# Side chains of a minibinder against a DUF305 protein

A tryptophan, the only one in the target sequence, sits among methionines on the helical surface explored here. The target is a DUF305 domain-containing protein from Methylobacteriaceae, and the binder is a three-helix miniprotein of 64 residues.

Target: MQGGEHSRGMQGGSMQGMQGQSAQGMQGMTMQNMNQVQQEFHASMQKMNQEMMQGMMDPDPGKAWMKQMIAHHQGAVEMSEIVLKHSKDDDVVKEARKTKEQNEKDMKELQAELRRKER

Starting binder: SSDDDAAFAAWFRRVLPRMSRRSAESLARSYRLALAVMGDPDSPAARQIRAYYRVVEGELRRNP

Backbone model:
């Protein structure tokens, strides 16, 4: 295994505990991939939640709802991209592409509706 | 934190009834795929996604 100690800026006691699982060094690549994947999903979720909170601030309830839904669909697109980046399962990859495309379509329809409402 | 997760899930419950079925199904699939790839049920990301997934899945079951 090459470069198992090259940190990717990981922090946290739970990650330290998993690295302490000593003699399972062959598992280090798997745990490192899980840690990276978990970090990417975590960051995507935080971004989505922040954008939804921003959308909630619109004083027009219809626009607020559309902005929150757009943020949610964008978050779902990003989650599908993470799945595509880290999965080698053909069925998972196929489903993630399909799911990404549907969320992009839903997002674009809401964005168009929001633009009409903002005129 | 777990208090923030509960607050986001409660907020999502208020938004969800106005969501189209197509959008709800699309989000549920996204959450399910994310959980399948992560494999760790106890990570903060997995817990939060599971909380959202349960809300969306419950709504889909109530409105078949």
């Amino acid at each position: 295994m090459q470069g198992g100690e090259h940190s990717r800026g990981m922090q946290g006691g739970s990650m330290q505990g998993m690295q302490g699982q000593s003699a399972q060094g062959m598992q280090g690549m798997t745990m490192q991939n899980m840690n990276q994947v978990q970090q990417e999903f975590h960051a995507s979720m935080q971004k989505m939640n922040q954008e939804m909170m921003q959308g909630m601030m619109d004083p027009d309830p219809g626009k607020a709802w559309m902005k929150q839904m757009i943020a949610h669909h964008q978050g779902a697109v990003e989650m599908s991209e993470i799945v595509l980046k880290h999965s080698k399962d053909d069925d998972v990859v196929k489903e993630a592409r399909k799911t990404k495309e549907q969320n992009e379509k839903d997002m674009k329809e809401l964005q168009a509706e929001l633009r009409r409402k903002e005129r | 934190s777990s208090d923030d997760d509960a607050a986001f899930a409660a907020w999502f419950r208020r938004v969800l009834p106005r969501m189209s079925r197509r959008s709800a199904e699309s989000l549920a699939r996204s959450y399910r795929l994310a959980l399948a790839v992560m494999g760790d049920p106890d990570s903060p990301a997995a817990r939060q996604i599971r909380a959202y997934y349960r809300v969306v899945e419950g709504e889909l079951r109530r409105n078949p």

All structures and outcomes here come from computed models of the interface, not from measurements. Every swap is in the binder, and each mutant is made from, and compared with, the best design so far.

## Mutant 1

What does p.Ser23Arg do? Ser23, on binder helix 2, hydrogen-bonds to target His73.

Prediction: The mutant is predicted to bind more weakly. Arginine lies against target His73, Asp106 and Leu110 and forms a salt bridge with Glu109, but these apparently do not make up for serine's compact hydrogen bond.

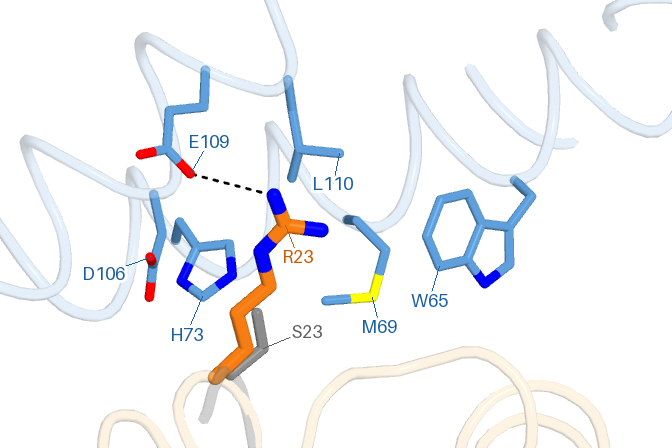
p.Ser23Arg near target His73, Asp106 and Glu109, with the old side chain gray, the new one orange and target residues blue. Each close-up shows one of several predicted models, with close polar atoms joined by dashes; only those that persist from model to model count as bonds in the text.

## Mutant 2

How does p.Gln48Asn fare? Gln48, on helix 3, rests against target Met45.

Prediction: The swap is computed to be unfavorable. Asparagine only grazes target His42, probably because it is too short to cover Met45. Binder Leu27 and Ser30 also lose contacts with target His73 and Asn103, respectively.

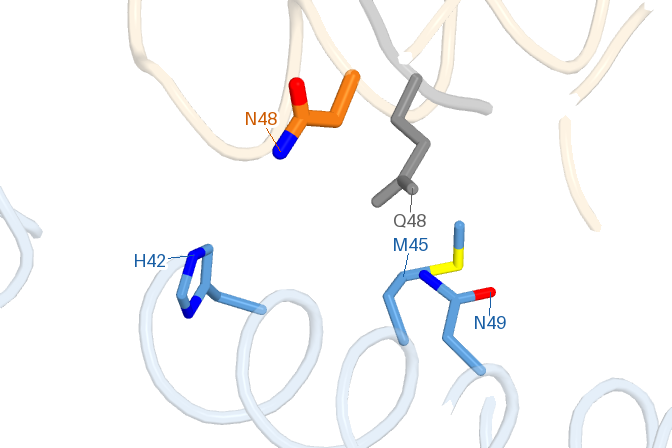
p.Gln48Asn beside target His42, Met45 and Asn49.

## Mutant 3

What follows from p.Leu33Arg? Leu33, on helix 2, touches target Glu95 and Ala96.

Prediction: The mutant is far less likely to bind, by the model, which finds no reliable placement for it. Despite the nearby glutamate, a long, charged side chain may fit poorly beside target Val83 and Ala96.

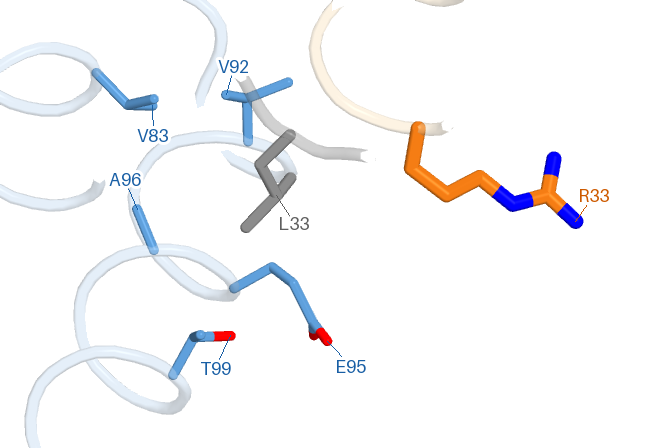
p.Leu33Arg laid onto the earlier design's pose, near target Val83, Glu95 and Ala96.

## Mutant 4

And p.Leu33Phe? It replaces the same leucine, against target Glu95 and Ala96, with an aromatic ring.

Prediction: This is predicted to be strongly deleterious, again without a trustworthy pose. Phenylalanine is hydrophobic too, so leucine's size and shape probably matter here.

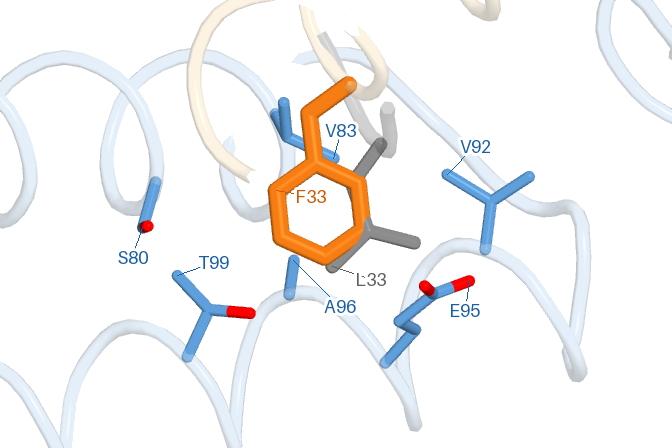
p.Leu33Phe among target Val83, Val92, Glu95 and Ala96.

## Mutant 5

What is the effect of p.Ser30Ala? Ser30, on helix 2, contacts target Ala76 and hydrogen-bonds to Asn103.

Prediction: The swap is expected to enhance affinity and is carried forward. Alanine keeps the Ala76 contact without the hydrogen bond. Binder Arg29 and Leu33 gain target Thr99 and Val83, respectively, although Tyr31 loses its bond to target His72. Alanine, which favors helices, may let this one settle better.

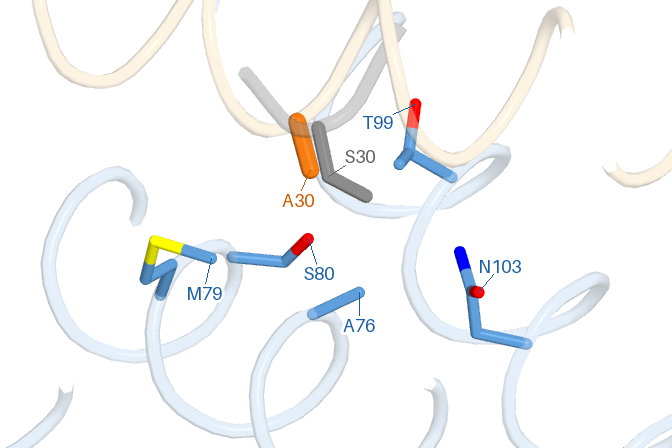
p.Ser30Ala near target Ala76, Met79 and Asn103.

## Mutant 6

How does p.Met38Leu compare? Met38, at the end of helix 2, lies against target Gln38 and Phe41.

Prediction: It is predicted to be neutral and is not kept. Leucine retains those partners and adds target Val37, suggesting that either hydrophobic side chain can cover this patch.

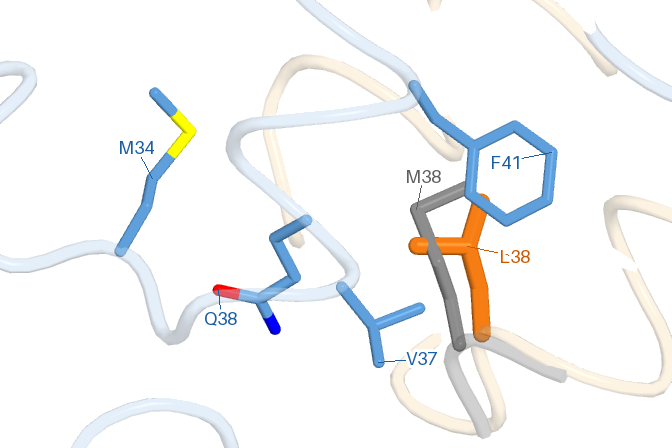
p.Met38Leu beside target Val37, Gln38 and Phe41.

## Mutant 7

What happens with p.Met19Ala? Met19, in the loop after helix 1, touches target Met69.

Prediction: Tighter binding is predicted, making this the best design so far. Alanine still touches Met69, and the binder shifts: its Phe8 reaches target Asn49 and Met53, while its Trp11 gains Met56 and leaves His72. Trimming the loop residue plausibly lets helix 1 reseat on the methionines.

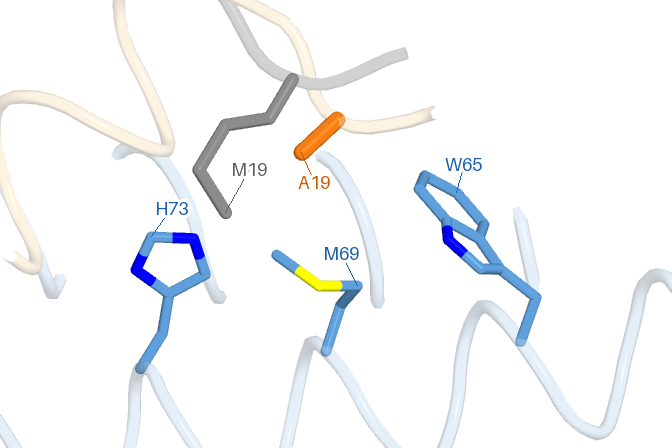
p.Met19Ala near target Trp65, Met69 and His73.

## Mutant 8

What does p.Val15Tyr do? Val15, on helix 1, nestles against target Trp65, Gln68 and Met69, with a backbone hydrogen bond to Trp65.

Prediction: The swap is computed to be highly unfavorable. Tyrosine touches only Trp65, and the pose shifts, taking binder Phe8 off target Asn49 and Met53. The ring seems too bulky for this niche.

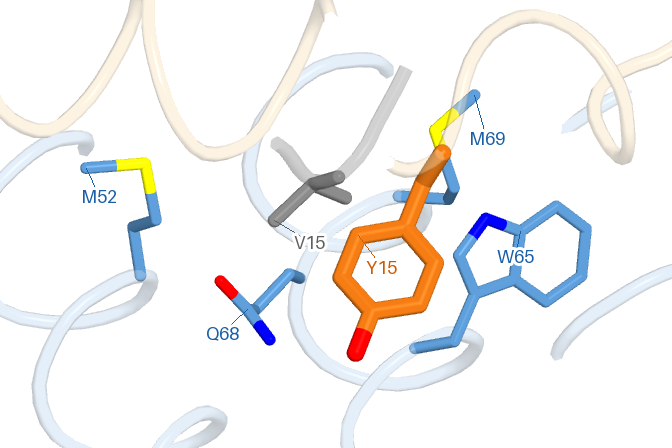
p.Val15Tyr among target Trp65, Gln68 and Met69.

## Mutant 9

What about p.Val15Leu + p.Met38Leu? Val15 sits against target Trp65, Gln68 and Met69, while Met38 now touches just Phe41.

Prediction: Together they are predicted to be beneficial, and both are carried forward. Leu15 preserves valine's contacts, including the backbone bond, and Leu38 touches target Gln38 and Phe41. Binder Phe8 gains target Met52 as Phe12 loses it. Leucine may fill these spaces better, but neither swap is tested alone in this background, so the credit cannot be divided.

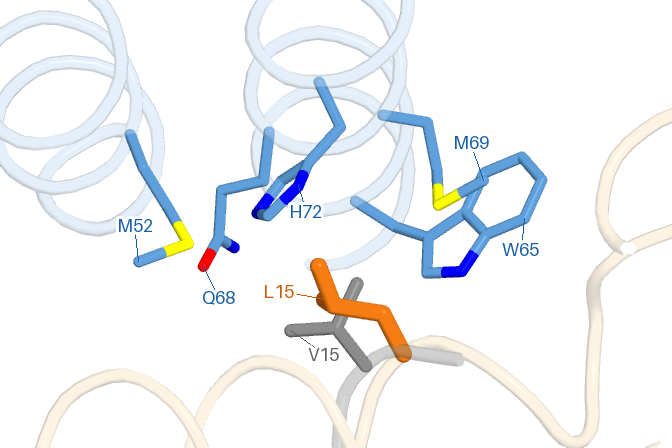
p.Val15Leu among target Trp65, Gln68 and Met69.

## Mutant 10

How does p.Arg22Phe + p.Arg32Ile fare? On helix 2, Arg22 forms salt bridges with target Asp106 and Glu109, while Arg32 only brushes Glu95.

Prediction: Binding becomes much less likely, by the model, and no dependable pose emerges. Removing positive charge beside the acidic patch is a plausible cause, though neither swap is isolated.

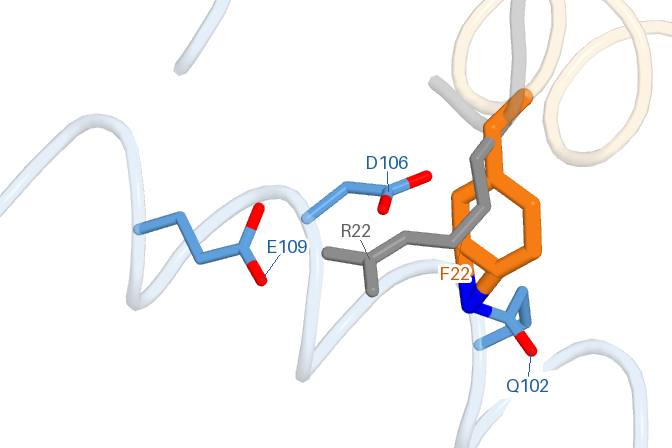
p.Arg22Phe near target Gln102, Asp106 and Glu109.

## Mutant 11

What follows from p.Phe8Tyr + p.Ala30Ser? Phe8, on helix 1, covers target Asn49, Met52 and Met53, and Ala30 touches Ala76.

Prediction: Expected affinity is about the same, and neither swap is kept. Both new residues retain the old contacts. Ser30 does not recover its original bond to target Asn103, and binder Ser26 loses one to that residue.

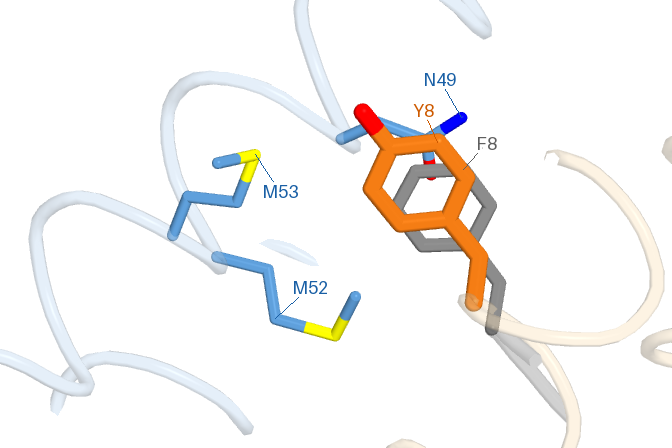
p.Phe8Tyr from the double mutant, beside target Asn49, Met52 and Met53.

## Mutant 12

What does p.Phe8Tyr do alone, where phenylalanine meets target Asn49, Met52 and Met53?

Prediction: The computed effect is neutral. Tyrosine touches the same residues, so the ring probably does the work. Comparison with mutant 11 suggests that alanine's earlier advantage over serine at binder position 30 depends on context.

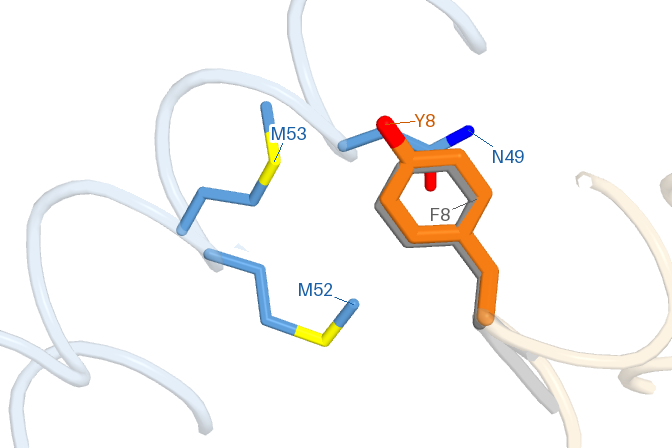
p.Phe8Tyr alone, beside target Asn49, Met52 and Met53.

## Mutant 13

What is the effect of p.Leu27Glu? Leu27, on helix 2, lies against target His72 and His73.

Prediction: The swap is expected to reduce affinity. Glutamate keeps these contacts and adds a hydrogen bond to His73, but partly burying a charge likely costs more than that bond returns.

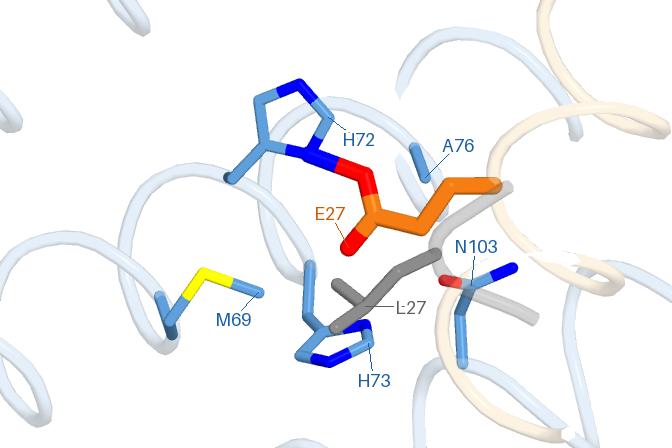
p.Leu27Glu beside target His72 and His73.

## Mutant 14

How does p.Phe12Thr + p.Gln48Tyr compare? Phe12, on helix 1, touches target His72, while Gln48 contacts Met45 and now hydrogen-bonds to Asn49.

Prediction: Weaker binding is predicted. Thr12 hydrogen-bonds to His72, and Tyr48 keeps glutamine's contacts while adding target His42. However, binder Ser26 and Tyr31 lose hydrogen bonds to target Asn103 and His72, respectively. The contacts do not reveal which swap is responsible.

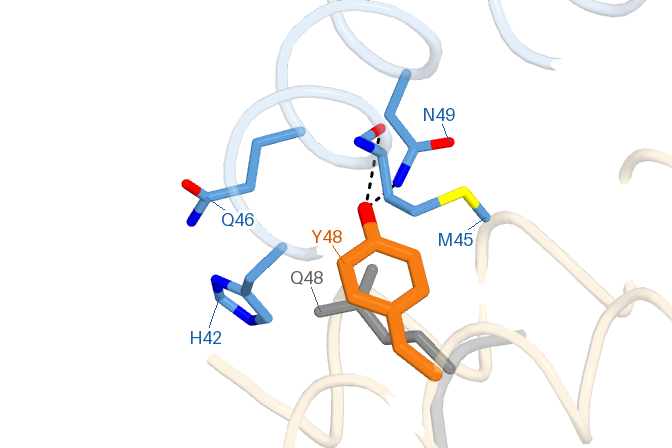
p.Gln48Tyr near target His42, Met45 and Asn49, with the old binder laid onto the new pose.

## Mutant 15

What happens with p.Leu27Ile, at the leucine facing target His72 and His73?

Prediction: The mutant is about as likely to bind, by the model, and is not kept. Isoleucine meets the same histidines. Alongside mutant 13, this suggests that hydrophobic character matters more here than exact branching.

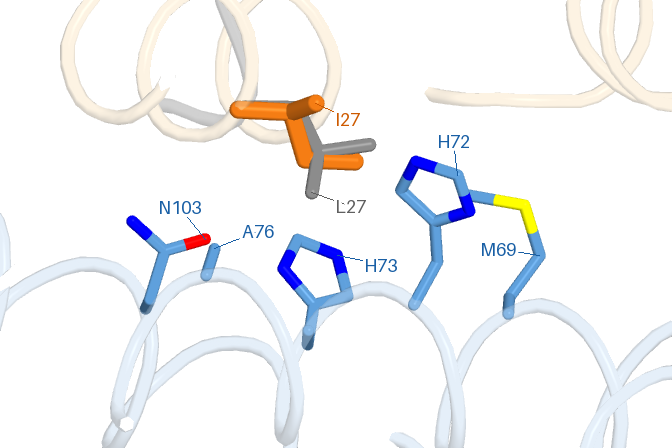
p.Leu27Ile beside target His72 and His73.

## Mutant 16

What does p.Trp11Tyr do? Trp11, on helix 1, rests on target Met56.

Prediction: It is predicted to be neutral, so tryptophan stays. Tyrosine touches target Met52 as well as Met56, and the smaller ring appears sufficient against these flexible side chains.

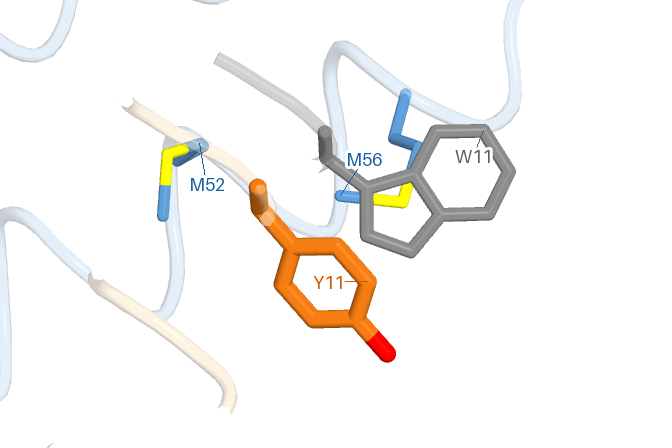
p.Trp11Tyr beside target Met52 and Met56.

## Mutant 17

What about p.Ser26Thr + p.Ala34Gly? On helix 2, Ser26 touches target Gln102 and hydrogen-bonds to Asn103 and Asp106, while Ala34 meets Phe41 and Met79.

Prediction: Little change in affinity is expected, and the pair is not kept. Thr26 preserves serine's contacts except the side-chain bond to Asn103. Gly34 scarcely reaches Phe41, but binder Val37 now touches that ring, perhaps compensating.

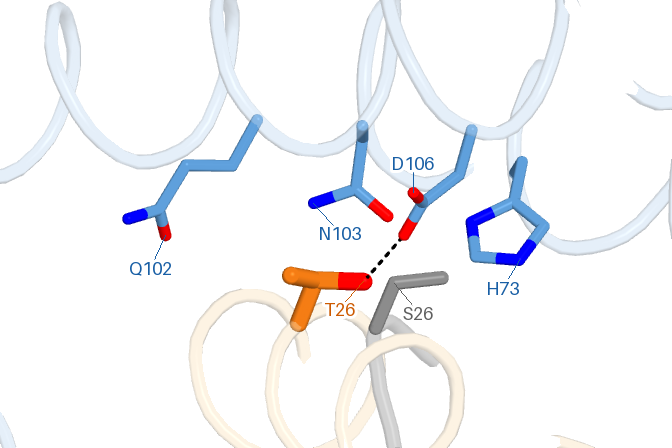
p.Ser26Thr near target Gln102, Asn103 and Asp106.

## Mutant 18

How does p.Phe8Ser + p.Leu38Val fare? Phe8 covers target Asn49, Met52 and Met53, and Leu38 contacts target Gln38 and Phe41.

Prediction: The combination is computed to be unfavorable. Ser8 makes no lasting contact, and binder Leu15 loses target Trp65 and Met69. Val38 keeps leucine's partners and adds a backbone bond to Gln38. Losing the ring may unseat helix 1, though neither swap is tested alone.

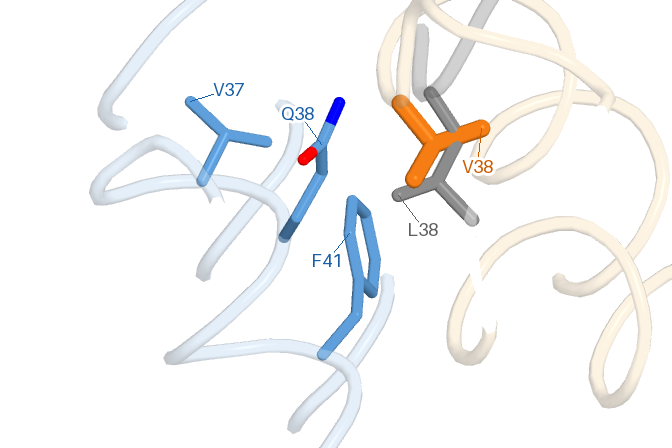
p.Leu38Val beside target Val37, Gln38 and Phe41.

## What this target wants from a binder

The best design overall is mutant 9, which carries p.Val15Leu + p.Met19Ala + p.Ser30Ala + p.Met38Leu. It is predicted to bind far more tightly than the starting binder, with a confidently modelled interface.

Final binder: SSDDDAAFAAWFRRLLPRASRRSAESLARAYRLALAVLGDPDSPAARQIRAYYRVVEGELRRNP

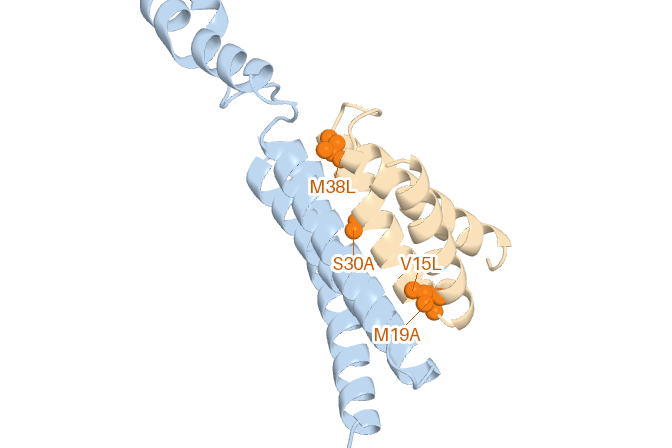
The final complex, with the target pale blue, the binder pale orange and side chains that differ from the start as orange spheres.

On helix 1, the predictions favor aromatic rings at binder positions 8 and 11, against target Met52, Met53 and Met56, with tyrosine acceptable at either. Position 15 suits a medium aliphatic side chain beside target Trp65 and Met69, and loop position 19 does better with alanine than methionine.

On helix 2, they favor keeping Arg22 opposite target Asp106 and Glu109, small hydroxyl side chains at 23 and 26, and leucine or isoleucine at 27 against the target histidines. Small residues suit 30 and 34, leucine suits 33, and leucine or methionine at 38 covers target Phe41. On helix 3, Gln48 joins the untested Ile49 and Tyr52 around target Met45.

The predictions weigh most heavily against tyrosine at 15, arginine or phenylalanine at 33, and replacing Arg22 and Arg32 together with hydrophobic residues. They also disfavor arginine at 23, glutamate at 27 and asparagine at 48. In these models, an extra hydrogen bond or salt bridge is no substitute for a side chain that fits.